Designing a minibinder against Peptidase M15

A loop methionine, next in sequence to a proline and a leucine, marks this site on Peptidase M15 from Oceanicaulis sp. Binding was never measured: every structure and outcome here was computed by a predictive model.

Target: MTSPWLRANKVRFHKTGPALIGGDTMTTHISTHFTWREATHSDTAVRRGLRNDPDDAVKQAIEDAAHGLEGVRSLLGDKPIDITSWYRSPEVNAAVGGSKTSDHITGYAADFRPRAMNAYQAAKMIEASPLMFDQLIWYPAQDRLHISFAPKLRREVMTKRQSATYAKGLDA

Starting binder, 68 residues: MKFKLPKKTEKILESLLKEFEKKHGKNKTKKLKKYLREQLKYYPKVDLSKRFIKILIEKIYKIIKKLQ

Here is the predicted structure of the unmutated complex.
């Protein structure tokens, strides 16, 4: 289903490619290596028939996060990183049991898996780097990272083991 | 000062650095450039928006202010 915004705004993003909002397939890039499809696609939204369409404020946050992710990608060796979750509408976030204050709702956070190394190795590199981020969470059980670029840019680092509370740092 | 960035990004940065220097002086601009170099070495192959560069500058400026 094509969003009404895209139909009403047939502005030429590219001379050949369509631009879609809210989880539809897009080849439109947010930044050099990240696309609107990666930011807005949700398997949960598809399975449950939920909308996952960012508003303008969320789109801006997604753009900020994409630039932050470009730095992460470069740090990790310029190899692809697999976005596993990014924007979650309030409905999608509720469906996955996410916190009501999650930065996924605002568009500032993405979950990903690096392809060239495990998540722990990537997290150690990110923590040791000067890159600006707000929060980094390592999920050992899923070999996955959550990174947020919310404006405070606190560089908070946490570990979330299965069935445990959040712990400060990567070696907890 | 050279940052080894795409040409478009470099022009944006030069303009923003001129604005910063007008507001805050040469000493703070010299410090800003040192911190920016550490950040920008991770972006040599990507075009950065003016907004993203401003975010970096604003965060760095807060750091510079705390150290004075």
């Amino acid at each position: 289903m094509t969003s009404p915004w895209l139909r009403a705004n047939k502005v030429r993003f590219h001379k050949t490619g369509p631009a879609l909002i809210g989880g539809d397939t897009m080849t439109t890039h947010i930044s050099t290596h990240f696309t609107w499809r990666e930011a807005t696609h949700s398997d949960t939204a598809v399975r449950r028939g939920l909308r996952n369409d960012p508003d303008d404020a969320v789109k801006q946050a997604i753009e900020d996060a994409a630039h932050g992710l470009e730095g992460v990608r470069s740090l990790l060796g310029d190899k692809p990183i697999d976005i596993t979750s990014w924007y979650r509408s309030p409905e999608v976030n509720a469906a996955v049991g996410g916190s009501k204050t999650s930065d996924h709702i605002t568009g500032y956070a993405a979950d990903f898996r690096p392809r060239a190394m495990n998540a722990y190795q990537a997290a150690k590199m990110i923590e040791a780097s000067p890159l600006m981020f707000d929060q980094l969470i390592w999920y050992p059980a899923q070999d996955r990272l959550h990174i947020s670029f919310a404006p405070k840019l606190r560089r908070e680092v946490m570990t979330k083991r299965q069935s445990a509370t959040y712990a400060k740092g990567l070696d907890a | 000062m050279k940052f080894k960035l795409p040409k478009k990004t470099e022009k944006i940065l030069e303009s923003l650095l001129k604005e910063f220097e007008k507001k805050h002086g040469k000493n703070k601009t010299k410090k800003l450039k040192k911190y920016l170099r550490e950040q920008l070495k991770y972006y040599p192959k990507v075009d950065l928006s003016k907004r993203f560069i401003k975010i970096l500058i604003e965060k760095i400026y807060k750091i510079i202010k705390k150290l004075q």

That methionine, the target's M132, met the binder's second and third helices, while the loop between them lay along a target helix carrying H67, E70 and G71. Each round mutated the binder and was compared with the working design, the best so far.

1. V to Y at position 46, L to Y at 56 and K to Y at 59 ranked lower. Binder Y46 added a hydrogen bond to target D78, and Y56 packed on target M132. However, position 59 lost its hydrogen bonds to the backbone of target K152 and L153, and binder S49 lost one to target H67.

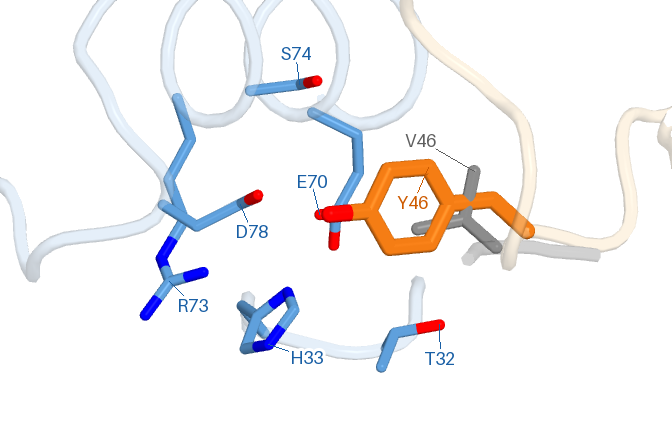
V to Y at 46 near target T32, H33, E70 and D78, with the old side chain gray, the new orange and target residues blue. The close-ups each come from a single predicted structure, whose polar contacts are dashed; only those that persist from model to model count as bonds in the text.

2. Y to K at position 42 and I to V at 60 ranked far worse, with no reliable placement of the binder. The tyrosine had rested on target L75, P130 and L131, and the isoleucine on target M132. A charged lysine probably suited that nonpolar patch poorly.

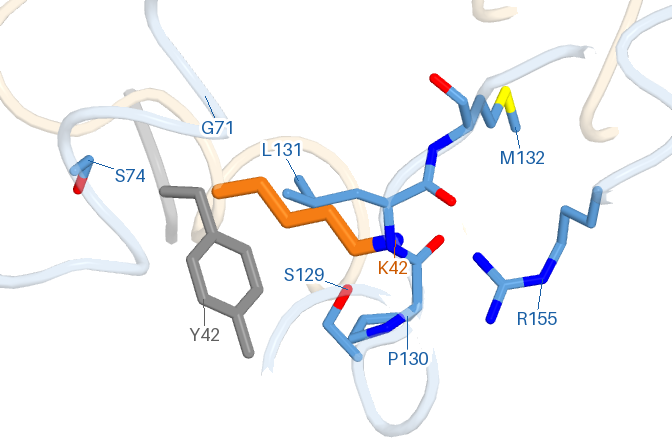
Y to K at 42, overlaid on the earlier pose, near target S74, P130 and L131.

3. E to Y at position 38, K to Y at 45 and F to L at 52 were far inferior by the score, leaving the pose uncertain. Only the phenylalanine had made substantial contact, against target H67 and G68. Leucine may have been a poor substitute for its flat ring.

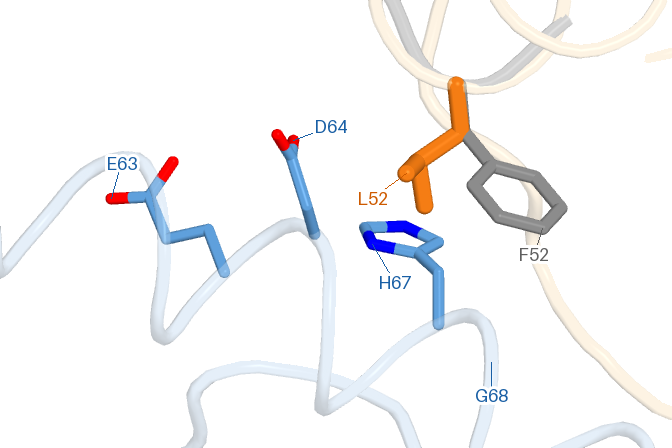
F to L at 52, overlaid on the earlier pose, near target H67 and G68.

4. Y to H at position 42 and D to V at 47 were predicted to bind worse. The smaller, more polar ring still met target P130 and L131 but lost L75, and the hydrogen bond from its backbone to target S74 disappeared. Position 47 remained peripheral.

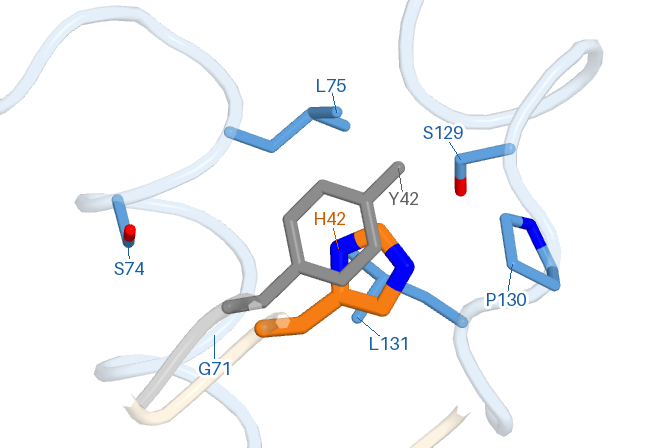
Y to H at 42 near target S74, L75, P130 and L131.

5. Q to E at position 39, V to L at 46 and L to V at 48 ranked much lower. Glutamate, unlike glutamine, normally cannot donate a hydrogen bond, and the one to target P130's backbone vanished. Binder L46 lost target T32, and the shorter V48 no longer reached target H67.

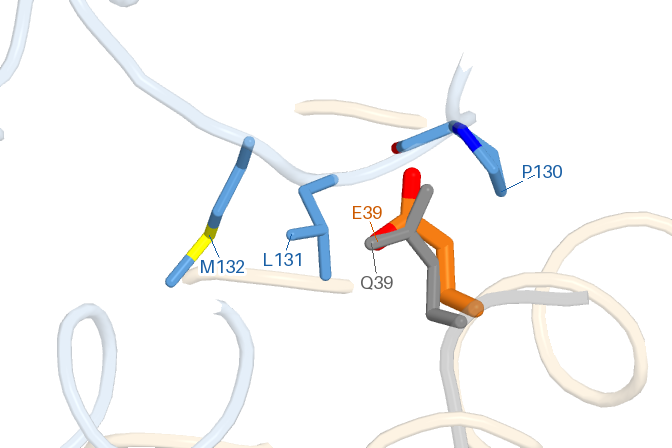
Q to E at 39 near target P130, L131 and M132.

6. With Y to H at position 43 and D to Y at 47, the design ranked far worse. The histidine kept the packing on target E70 and G71 and added hydrogen bonds to the backbone of H67 and G71, while position 47 stayed marginal. The contacts did not explain the drop.

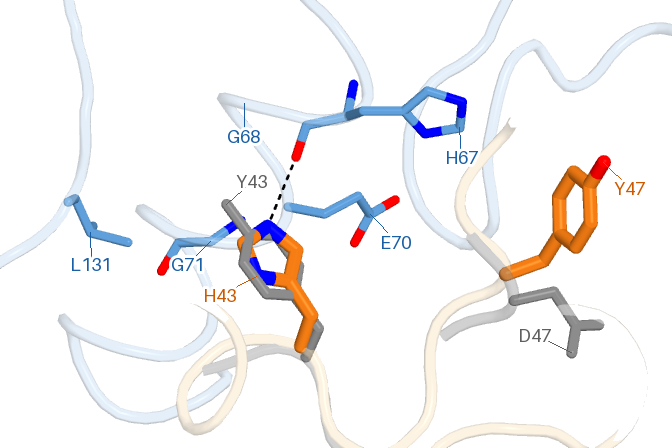
Y to H at 43 and D to Y at 47 near target H67, E70 and G71.

7. E to D at position 38, Y to F at 43 and K to I at 59 were inferior by the score. Position 38 still grazed target P130, and the ring at 43 kept its partners. Isoleucine at 59 packed on target M132 and L153 without lysine's hydrogen bonds, and binder F52 and I60 each lost a contact.

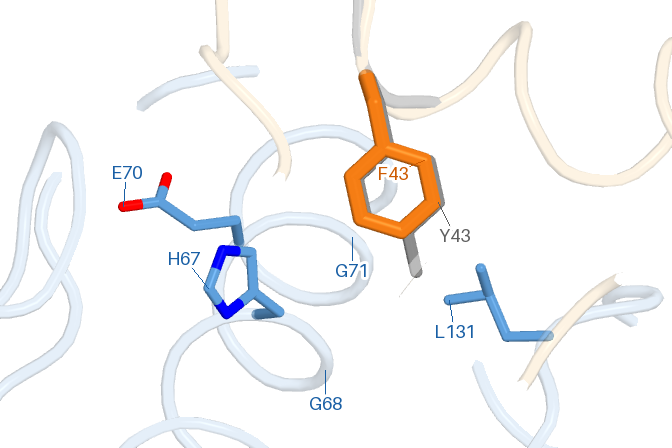
Y to F at 43 near target E70 and G71.

8. Y to W at position 42, P to E at 44 and K to E at 45 ranked much lower, and no dependable pose emerged. Tryptophan may have been too bulky for tyrosine's place by target L75 and L131. The other two positions had only brushed the target, but the new acids could have disturbed the binder's loop.

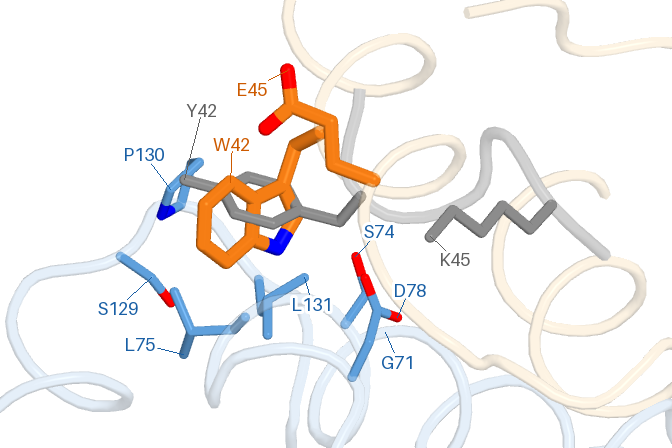
Y to W at 42 and K to E at 45, overlaid on the earlier pose, near target L75, D78 and L131.

9. I to L at position 55 and K to R at 59 were predicted to bind far worse. The leucine gained packing on target D64. The arginine lay on target M132 and L153 but lacked lysine's bonds to the target backbone. These modest shifts hardly accounted for the size of the fall.

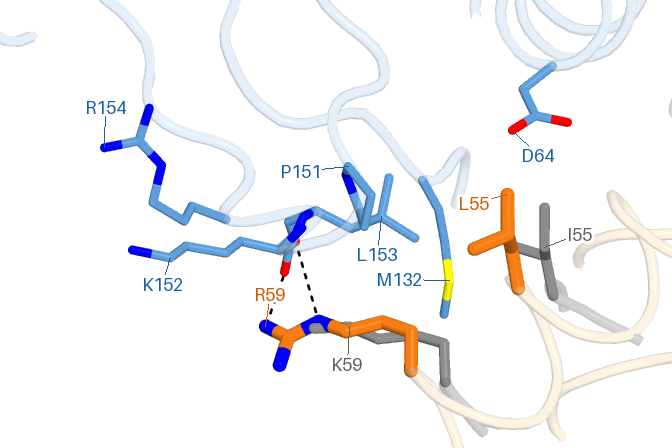
K to R at 59 and I to L at 55 near target D64, M132 and L153.

10. K to I at position 45 and I to L at 55 also ranked far lower. Binder I45 only skimmed target T32, H33 and D78, and L55 made no lasting contact. Leucine at 55 was common to this round and the last, which made it a suspect, though the contacts offered no mechanism.

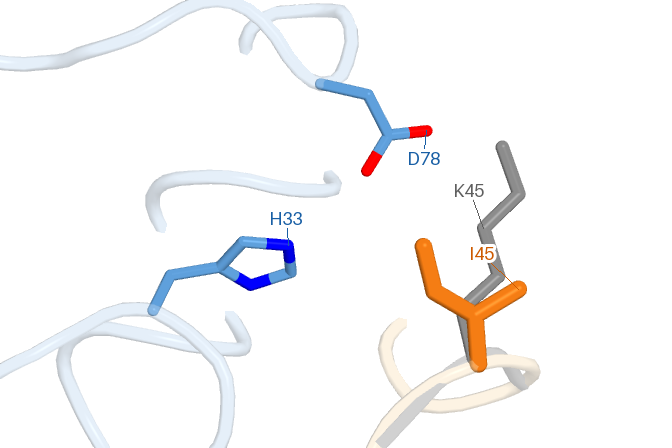
K to I at 45 near target H33 and D78.

11. Q to L at position 39, R to K at 51 and K to R at 59 were far inferior by the score, and the binder could not be placed with confidence. The original residues had supplied polar links to target P130, D64, K152 and L153. Disturbing them together may have been too much.

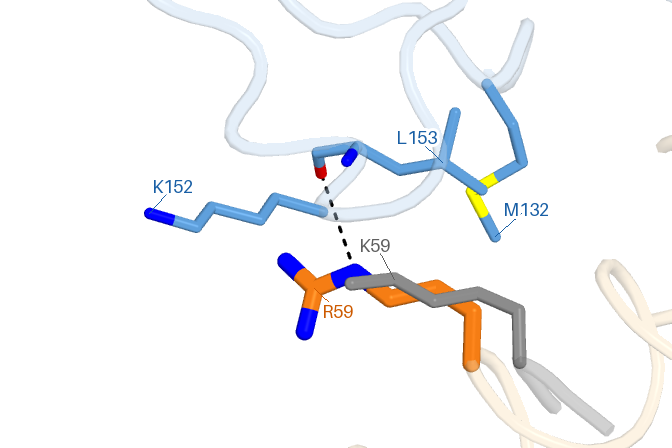
K to R at 59 near target M132, K152 and L153.

12. M to F at position 1, Q to I at 39 and K to A at 59 ranked higher and became the working design. Position 1 stayed off the target. Isoleucine traded glutamine's hydrogen bond and M132 contact for packing on target P130, plausibly a good nonpolar match. Alanine kept only target L153, so lysine's bonds were dispensable here. Binder E38, Y42 and R51 gained packing, and no single mutation could be credited.

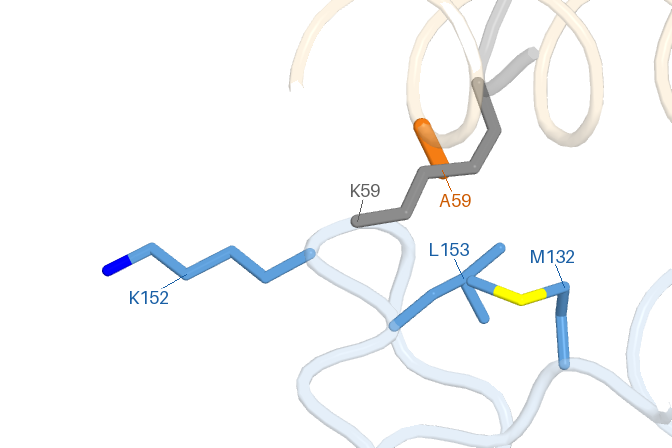
K to A at 59 near target M132, K152 and L153.

13. Y to Q at position 42 and R to Y at 51 ranked far worse, yielding no trustworthy pose. The pair removed both the ring on target L75, P130 and L131 and the charge that formed a salt bridge with target D64. Either loss could have been responsible.

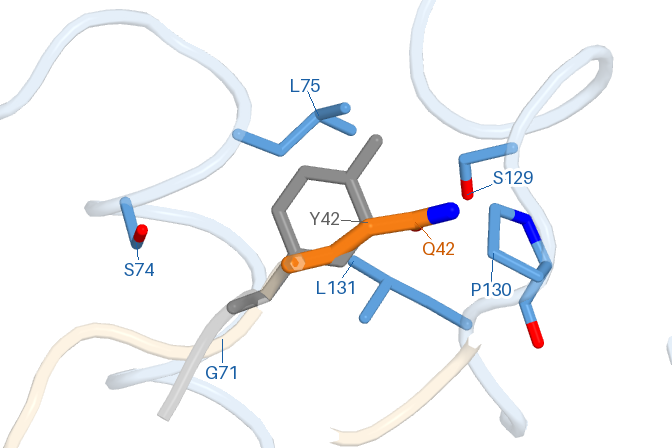
Y to Q at 42, overlaid on the earlier pose, near target L75, P130 and L131.

14. For L to Q at position 48 and F to T at 52, predicted binding was much worse and the pose unresolved. Both original side chains had packed on target H67, with the phenylalanine also covering D64 and G68. Polar replacements probably left that helix face poorly covered.

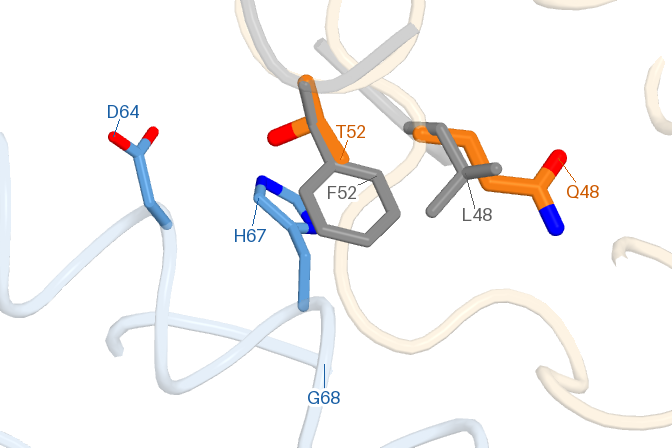
F to T at 52 and L to Q at 48, overlaid on the earlier pose, near target D64, H67 and G68.

15. I to F at position 55 and L to F at 56 ranked much lower. Binder F55 kept target P151 but lost L153, while F56 stayed on target M132. Two rings may have crowded the binder's third helix, although the contacts changed little.

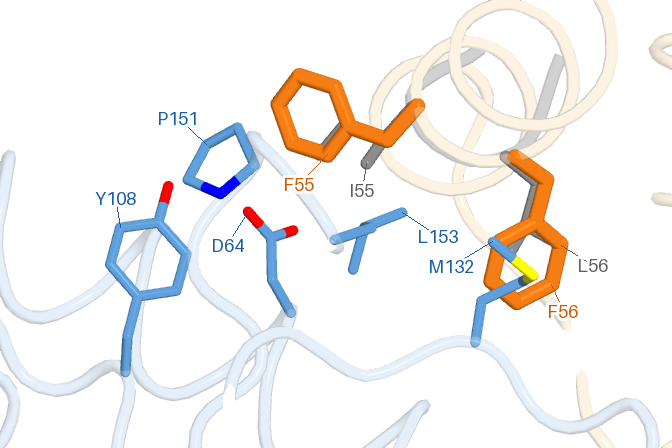
I to F at 55 and L to F at 56 near target M132, P151 and L153.

16. P to K at position 44 and A to R at 59 were superior by the score and were carried forward. Position 44 remained out of contact. The long arginine regained target M132 and hydrogen-bonded to the backbone of L153, while binder Y43 bonded to target H67's backbone. Arginine at 59 had appeared in two poorer variants, so any benefit seemed to depend on context, and removing the proline may also have helped.

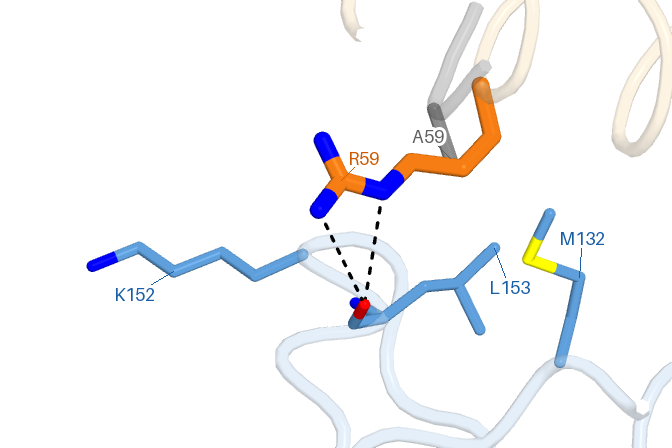
A to R at 59 near target M132, K152 and L153.

17. E to R at position 38, R to K at 51 and R to H at 59 ranked far lower. Position 38 drew back from target P130. The lysine kept the salt bridge to target D64 but not the packing against it, and the shorter histidine lost the bond to target L153's backbone.

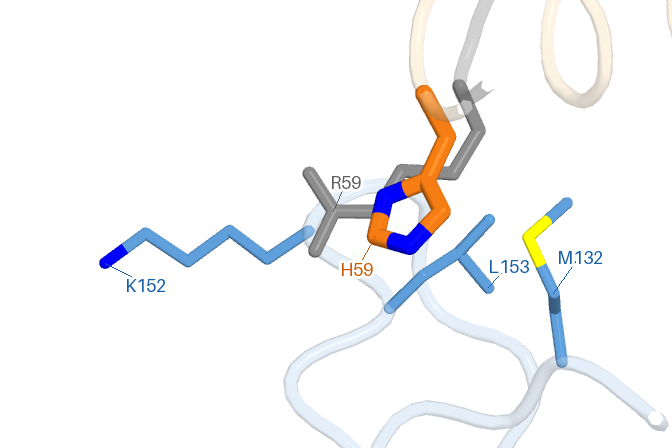
R to H at 59 near target M132, K152 and L153.

18. I to V at position 39, Y to F at 42 and R to L at 59 were predicted to bind much worse. The pose shifted, valine lost target P130, and phenylalanine kept the nonpolar patch but lost target S74. Leucine retained the packing at 59 but could not supply arginine's hydrogen bond.

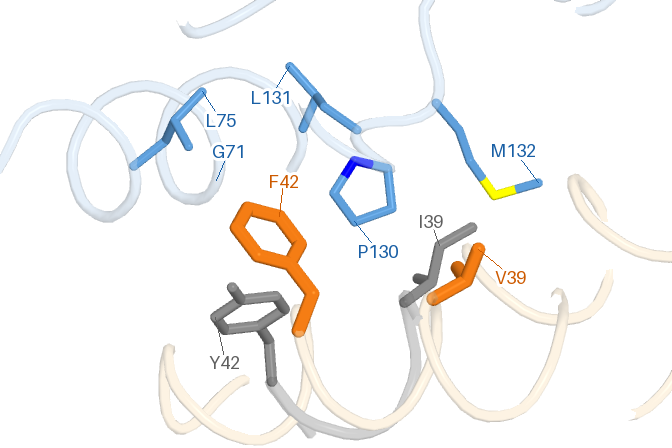
Y to F at 42 and I to V at 39, with the old binder overlaid on the new pose, near target L75, P130 and M132.

The best design came from round 16. It ranked above the start, had a confidently predicted interface, and carried F1, I39, K44 and R59.

Final binder: FKFKLPKKTEKILESLLKEFEKKHGKNKTKKLKKYLREILKYYKKVDLSKRFIKILIERIYKIIKKLQ

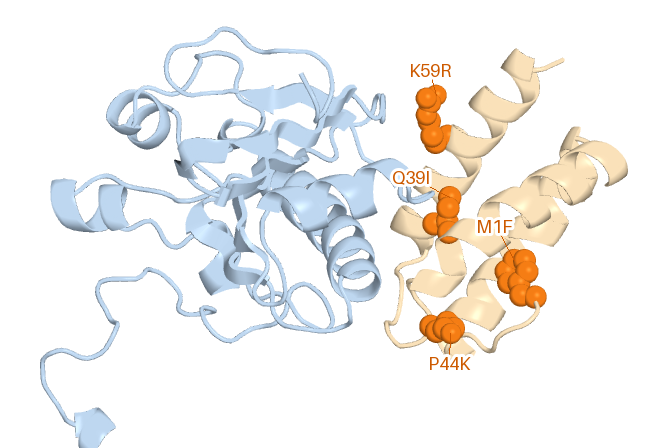
The final complex, with the target pale blue, the binder pale orange and side chains changed from the start as orange spheres.

The predictions favored nonpolar cover for the target's P130 to M132 loop, supplied by binder I39, Y42 and L56. Along the target helix, they favored rings at binder 43 and 52, V46 against target E70 and L48 against target H67. Arginines completed the interface, with binder R51 pairing with target D64 and binder R59 lying across target M132 to reach L153's backbone.

The predictions argued against replacing binder Y42, R51, F52 or I55, shortening L48, or putting an acid at 39. Every variant that did so ranked lower, though always with other mutations present, so these preferences remained inferences. Extra hydrogen bonds alone did not ensure a better rank.